Interviewer: The starting design is an 87-residue minibinder against lactoylglutathione lyase.

Target: MKYLHTMVRVTDVEKSLDFYCNKLGLKEIRKKESEKGRYTLIFLGADNSDDKHALLELTYNWDPEEYTSGRNFGHLAYSVKNIYQTCDDLIKKGVIINRPPRDGHMAFIKSPDGISIEILQEGDALPIQEPWKSMGNTGSW

Starting binder: GLSRAQKRSLAMQFARYNRFFNGTDGGEDDLAAFYRLLDAGPDMSLDEFRAAFLRMLAEGGLAPKSPEKAKNFDDFIENVHNMIMAN

Computed backbone of the complex, before any changes:
């Protein structure tokens, strides 16, 4: 058994690619459109992905919809080399940190469509420091 | 609307955002203006909130000076307003 991808639905392709690629740092691997199905699929990968495995699929249905997470929806998760630097870069790009890395280990952000994303410090937690230590949560994740 | 704890966290993130673009966390008056804007936000559309936010930045000498910085502020403003309306 091989893990291929997880799919999330998006309401705006350009806004989602800006968030996942330009801000979060994923790469576009492939794209597929179906005029008959009236959808666009975009497959994104982190550093450890290949052309088929460990991908995030963005599904854009051309007919407008409103989406909700539901009660059992969890989150996507990515590890980063320096969580404080990653959160600084995200804030610089206009992303709000929903759960700041107070412990030097874990943070949460949300996509434009409200998909919860966990960011984990690779290896041991970084030394606790300000302003992260004193920064409270801005919402749920 | 936002809780007191949520407003404080957004204020800290706004102050850190200013450090990246203006070399300062902002003054006491800038933070007070930001809190007033968050308090008024539930009664505003996104367009009204954006206009008020941009006026606050201009009055504080914090207006974006490049198209890239302006886009990042627009994204921040929209994200703050979405958070206000979701709570």
């Amino acid at each position: 058994m091989k893990y291929l991808h997880t799919m999330v639905r998006v309401t705006d392709v350009e806004k989602s690619l800006d968030f996942y690629c330009n801000k979060l740092g994923l790469k576009e691997i492939r794209k597929k459109e179906s005029e008959k199905g009236r959808y666009t699929l975009i497959f994104l990968g982190a550093d450890n992905s290949d052309d088929k495995h460990a991908l995030l699929e963005l599904t854009y249905n051309w007919d407008p919809e409103e989406y909700t997470s539901g009660r059992n929806f969890g989150h996507l998760a990515y590890s980063v080399k320096n969580i404080y630097q990653t959160c600084d870069d995200l804030i610089k790009k206009g992303v709000i940190i929903n759960r700041p890395p107070r412990d030097g280990h874990m943070a949460f952000i949300k996509s434009p469509d409200g998909i919860s994303i966990e960011i984990l410090q690779e290896g041991d937690a970084l030394p606790i420091q300000e302003p992260w230590k004193s920064m409270g949560n801005t919402g749920s994740w | 609307g936002l809780s007191r704890a949520q407003k404080r966290s957004l204020a800290m993130q706004f102050a850190r955002y200013n450090r990246f673009f203006n070399g300062t966390d902002g003054g006491e008056d800038d933070l007070a203006a930001f809190y007033r804007l968050l308090d008024a936000g539930p009664d505003m559309s996104l367009d009204e909130f954006r206009a008020a936010f941009l006026r606050m930045l201009a009055e504080g000498g914090l207006a974006p000076k490049s198209p890239e910085k302006a886009k990042n502020f627009d994204d921040f403003i929209e994200n703050v307003h979405n958070m206000i309306m979701a709570n």

How does it sit?

Designer: Binder helix 1 lies across target residues from Asp88 to Ile97 and from Pro131 to Thr138. Helix 4 covers target Gly94 and Ile96 and forms salt bridges nearby. All structures and effects here are computed predictions about the interface, not measurements.

Interviewer: Up, down or flat: predicted binding after mutating the binder's glutamine 13 to arginine and asparagine 72 to tyrosine?

Designer: Predicted to go far down. Gln13 and Asn72 hydrogen-bond to the target backbone at Ile97 and Lys92. Bulkier replacements may not fit, but the variant has no reliable pose to confirm that.

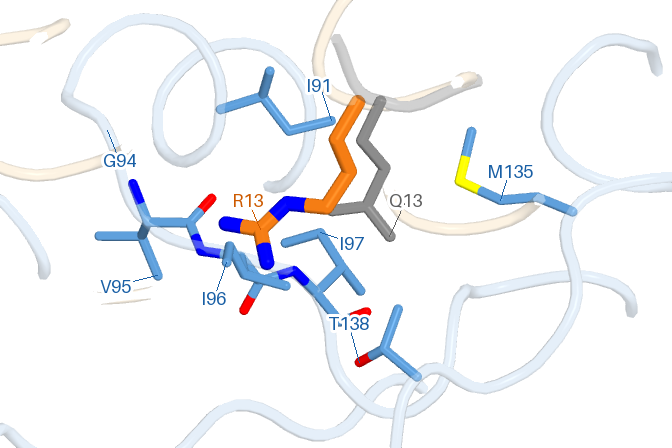
Glutamine 13 to arginine, overlaid on the earlier pose, with the old side chain gray, the new orange, and target residues including Ile97 and Met135 blue. Each close-up shows one of several predicted models, with close polar atoms joined by dashes; the discussion ignores those that don't recur across predictions.

Interviewer: What is the expected effect of serine 9 to arginine with aspartate 75 to glutamate?

Designer: Much weaker predicted binding. Ser9 bonds to the backbone of target Gly136, and Asp75 pairs with target Lys23. The variant cannot be placed confidently, leaving the cause open.

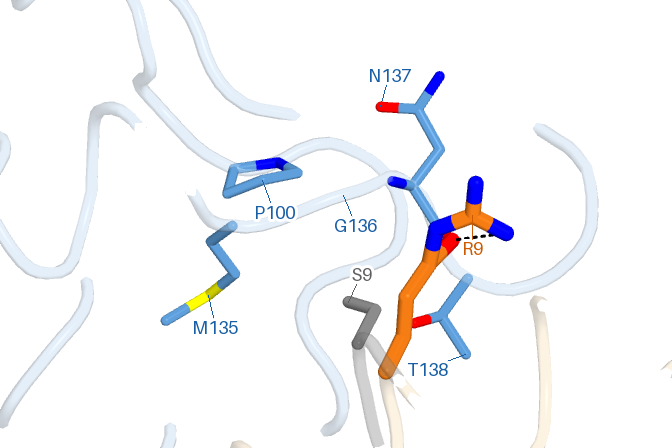
Serine 9 to arginine, near target Gly136 and Thr138.

Interviewer: Would arginine 16 to aspartate be expected to raise or lower binding?

Designer: It is predicted to lower it sharply. Arg16 forms a salt bridge with target Asp88 and touches target Pro131. Aspartate loses both contacts and sets one negative charge beside another, which suggests repulsion.

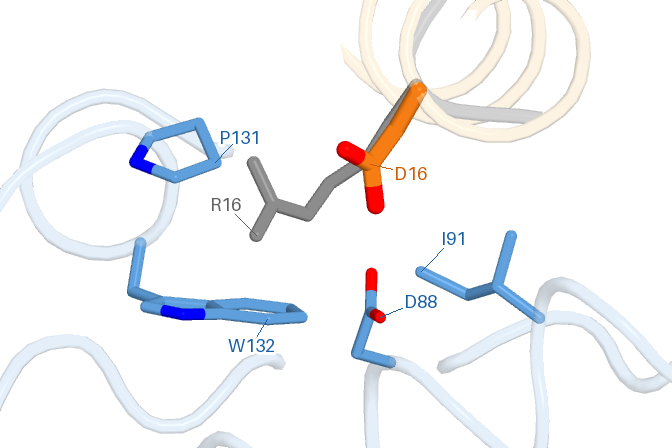
Arginine 16 to aspartate, near target Asp88 and Pro131.

Interviewer: Is tyrosine 17 to phenylalanine an improvement or a regression?

Designer: A predicted improvement, and it becomes the current lead. Either ring rests against target Ile91 and Lys92, so the contacts don't explain the gain. Perhaps the hydroxyl is costly to bury against their hydrocarbon portions.

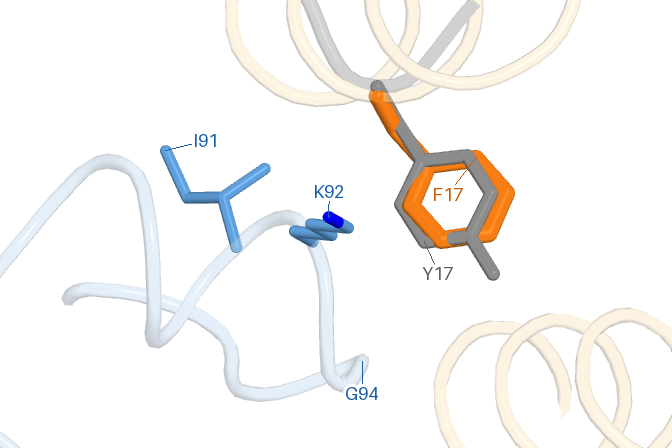
Tyrosine 17 to phenylalanine, near target Ile91 and Lys92.

Interviewer: Could glycine 27 to threonine with methionine 83 to valine boost predicted binding?

Designer: Yes, it is expected to, and both join the current lead. Loop position 27 has no steady target contact either way. Valine keeps methionine's contacts with target Ile96 and Thr138, and binder Val80 gains contact with that isoleucine. Neither mutation can be credited alone.

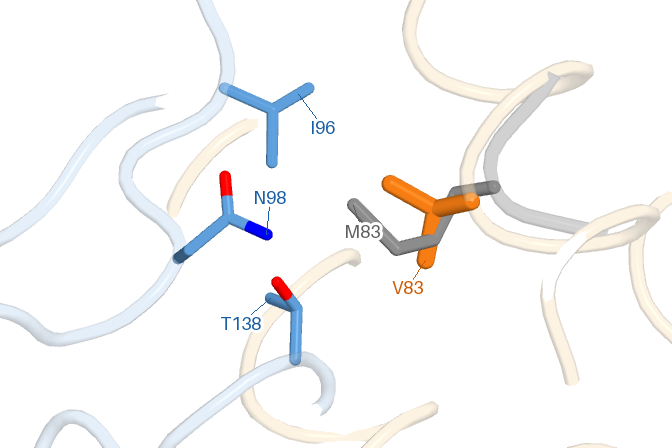
Methionine 83 to valine, near target Ile96 and Thr138.

Interviewer: Up, down or flat after glutamine 6 to glutamate and arginine 16 to leucine?

Designer: Flat, by prediction, so the current lead stays. Position 6 shifts its hydrogen bond from the backbone of target Thr138 to Gly139. Leucine loses the salt bridge but adds contact with target Trp132, which may compensate.

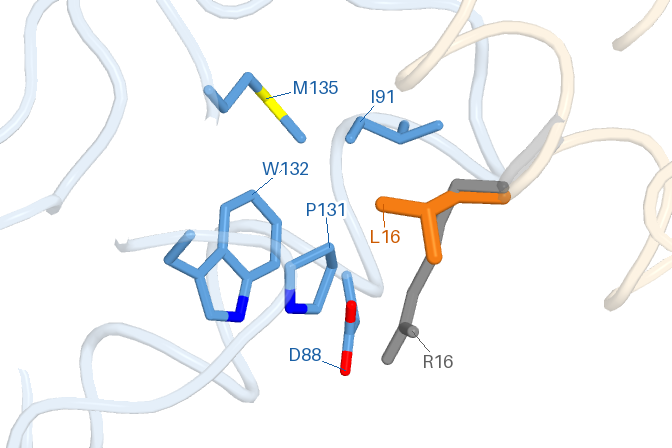
Arginine 16 to leucine, near target Asp88, Ile91 and Trp132.

Interviewer: What should serine 9 to asparagine with asparagine 72 to aspartate do?

Designer: It is expected to diminish binding greatly. Asn9 keeps the bond to target Gly136, but Asp72 loses the one to target Lys92. Aspartate cannot donate a hydrogen bond to a backbone carbonyl, a plausible cause that this pair doesn't isolate.

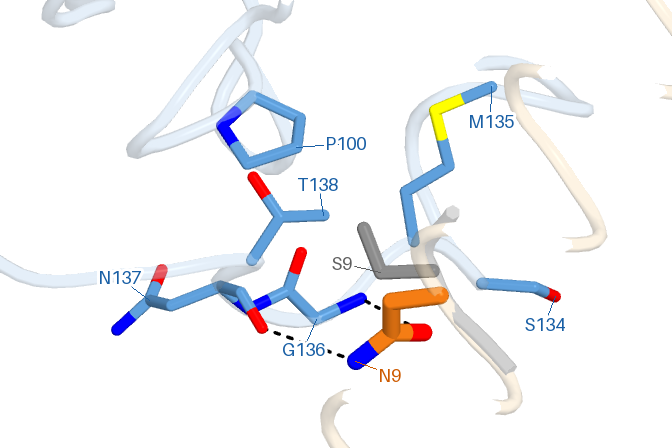
Serine 9 to asparagine, near target Gly136 and Thr138.

Interviewer: Would methionine 12 to isoleucine with glutamine 13 to glutamate be expected to raise or lower binding?

Designer: Lower it greatly, the prediction says. Met12 lies against target Pro131, Ser134 and Met135, while Gln13 bonds to target Ile97. Branching or a buried charge might disrupt this, but no dependable pose emerges.

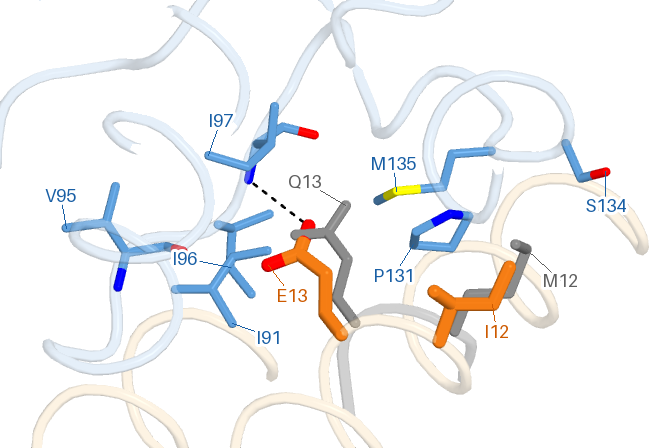
Methionine 12 to isoleucine and glutamine 13 to glutamate, near target Ile97 and Met135.

Interviewer: Improvement or regression: arginine 16 to glutamate with asparagine 72 to glutamine?

Designer: A large predicted regression. An acid again faces target Asp88 in place of the salt bridge, and Gln72 loses the bond to target Lys92. Glutamine retains an amide, so length may matter at 72.

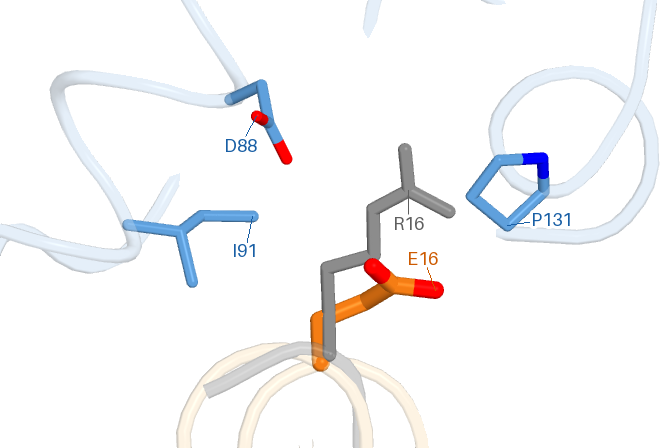
Arginine 16 to glutamate, near target Asp88 and Ile91.

Interviewer: Could glutamine 13 to methionine with phenylalanine 76 to leucine strengthen modelled binding?

Designer: No, it is predicted to reduce it. Methionine adds contact with target Ile96 but gives up the backbone hydrogen bond. The smaller Leu76 keeps target Gly94 and no longer reaches Ile96. Either loss could matter.

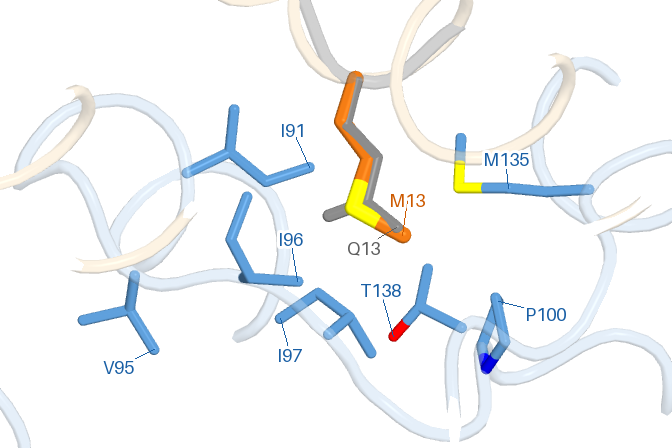
Glutamine 13 to methionine, near target Ile96 and Ile97.

Interviewer: Up, down or flat after phenylalanine 21 to glutamine?

Designer: Up, as modelled, and it enters the current lead. The ring only leans on target Lys92, whereas glutamine hydrogen-bonds to its backbone, probably a better use of this spot. Binder Phe17 also gains contact with target Gly94.

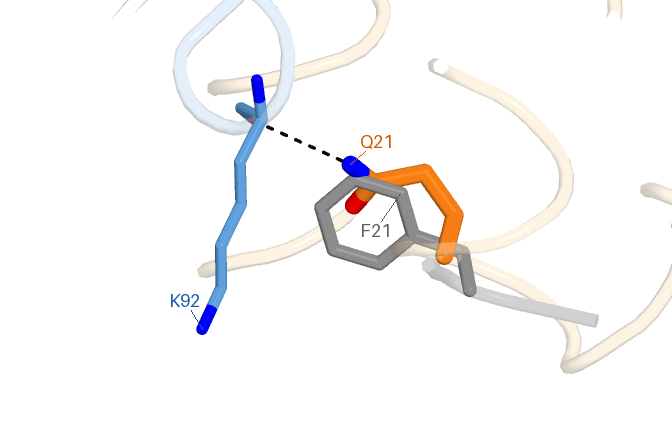
Phenylalanine 21 to glutamine, near target Lys92.

Interviewer: What is expected from serine 9 to glutamine with glutamine 13 to phenylalanine?

Designer: Weaker predicted binding. Both touch more target residues, but Phe13 cannot bond to target Ile97, and binder Gln6 and Leu10 lose target Thr138. Extra packing apparently fails to repay those losses.

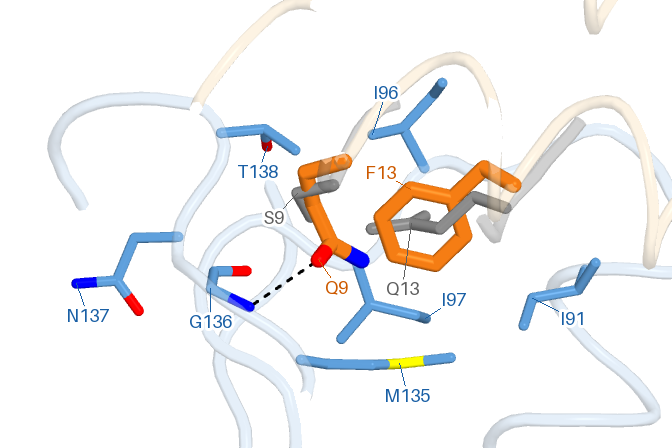
Serine 9 to glutamine and glutamine 13 to phenylalanine, near target Ile97 and Gly136.

Interviewer: Is serine 9 to alanine predicted to raise or lower binding?

Designer: Neither; predicted binding is about level, so serine stays. Alanine still touches target Gly136 without the hydrogen bond, suggesting that bond contributes little.

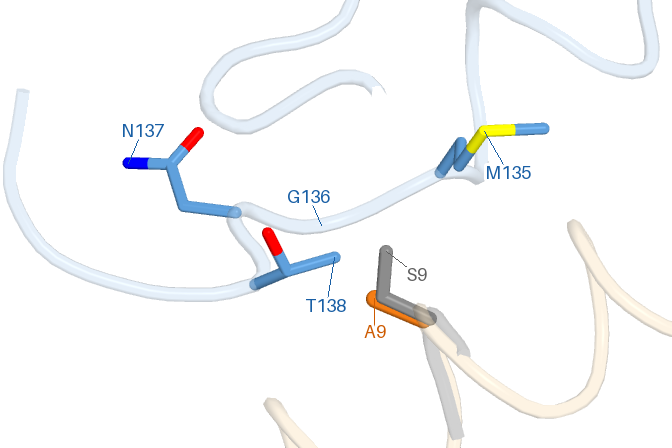
Serine 9 to alanine, near target Gly136.

Interviewer: Is asparagine 72 to phenylalanine with phenylalanine 76 to isoleucine an improvement or a regression?

Designer: A computed regression. Phe72 trades the bond to target Lys92 for contact with Lys93. Ile76 keeps target Gly94 and Ile96 and adds a backbone-to-backbone bond with the glycine. That points tentatively to position 72.

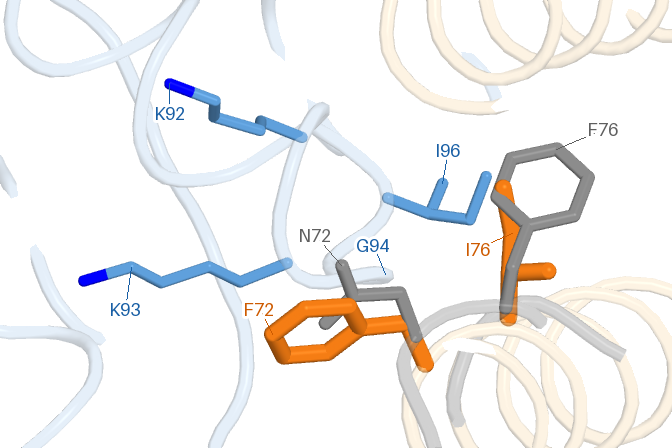
Asparagine 72 to phenylalanine and phenylalanine 76 to isoleucine, near target Lys93 and Gly94.

Interviewer: Could arginine 16 to leucine with asparagine 79 to serine boost predicted binding?

Designer: No, it is expected to stay level, and neither is kept. Leucine exchanges the salt bridge and target Pro131 for nonpolar contact with target Ile91 and Trp132. Serine preserves asparagine's bond to target Gly94 and also touches Ile96.

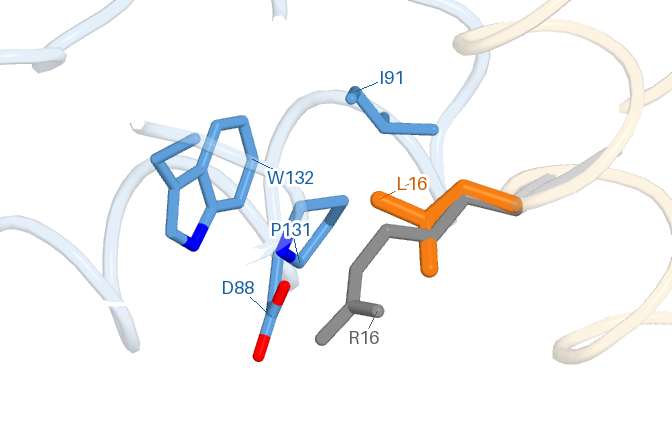
Arginine 16 to leucine, near target Ile91 and Trp132.

Interviewer: Up, down or flat after serine 9 to tyrosine and phenylalanine 17 to tyrosine?

Designer: Far down, by prediction. Tyr9 bonds to target Ile97 instead of Gly136 and may crowd binder Leu10 and Met12, which both lose contacts. Tyr17 loses target Ile91 and undoes an earlier gain.

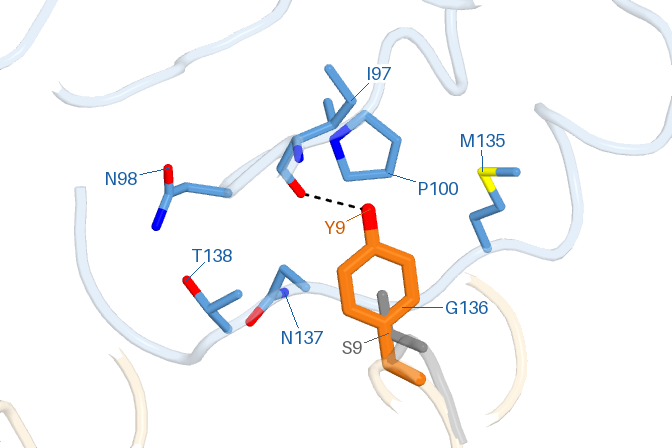
Serine 9 to tyrosine, near target Ile97, Pro100 and Gly136.

Interviewer: What effect should valine 80 to methionine have?

Designer: Essentially none is expected, so valine stays. Methionine only grazes target Ile96, which valine rests against. Binder Val83 picks up that contact while Leu10 loses it, so the burden seems shared.

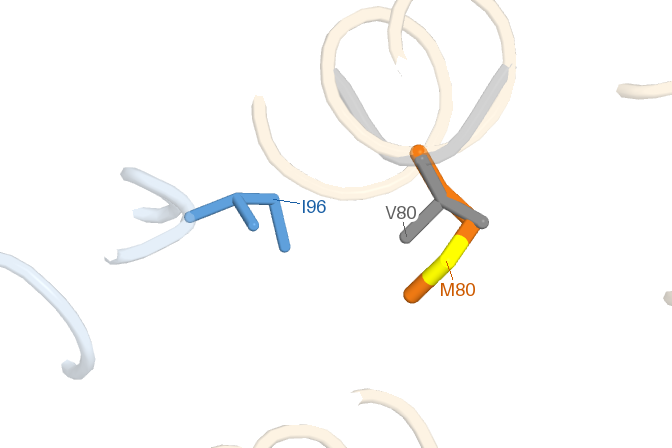
Valine 80 to methionine, near target Ile96.

Interviewer: Would glutamine 13 to histidine be expected to raise or lower binding?

Designer: Neither, in the prediction, and the current lead stands. Histidine keeps the bond to target Ile97 and adds contact with Ile91 and Ile96. Its ring nitrogen can plausibly stand in for glutamine's amide.

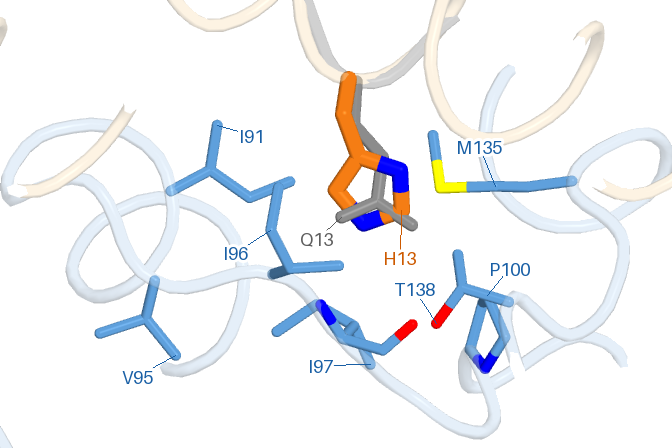
Glutamine 13 to histidine, near target Ile91, Ile96 and Ile97.

Interviewer: Which design comes out best overall?

Designer: The one carrying tyrosine 17 to phenylalanine, phenylalanine 21 to glutamine, glycine 27 to threonine and methionine 83 to valine. It is predicted to bind far better than the start, with a confidently modelled interface.

Its sequence: GLSRAQKRSLAMQFARFNRFQNGTDGTEDDLAAFYRLLDAGPDMSLDEFRAAFLRMLAEGGLAPKSPEKAKNFDDFIENVHNVIMAN

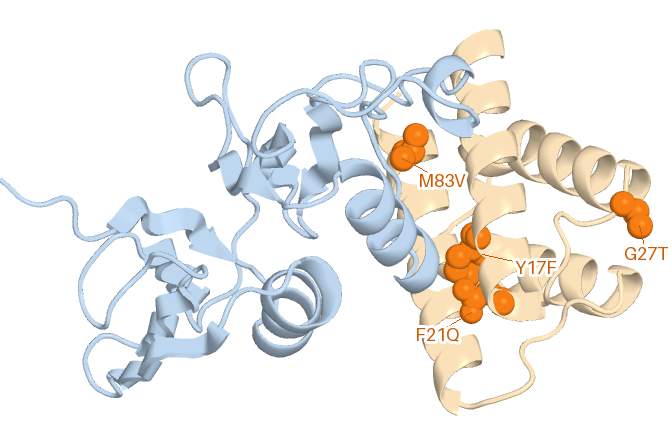
The final complex, target pale blue and binder pale orange, with side chains that differ from the start as orange spheres.

Interviewer: What does this target want from a binder?

Designer: The predictions favor hydrogen bonds to its exposed backbone: glutamine or histidine at binder position 13 for target Ile97, and Gln21 and Asn72 for target Lys92. Every replacement of Asn72 fares worse, though always alongside another mutation.

Around those bonds, they favor nonpolar packing, with Phe17 against target Ile91 and, less certainly, Phe76 over target Ile96 and Met12 against target Met135. Binder position 16 suits arginine and appears to tolerate leucine, while position 9 accepts serine or alanine.

They argue against an acid facing target Asp88, tyrosine at binder position 17, and losing the backbone bonds from 13 or 72. Larger residues at 9 also look risky, though that evidence comes only from paired mutations.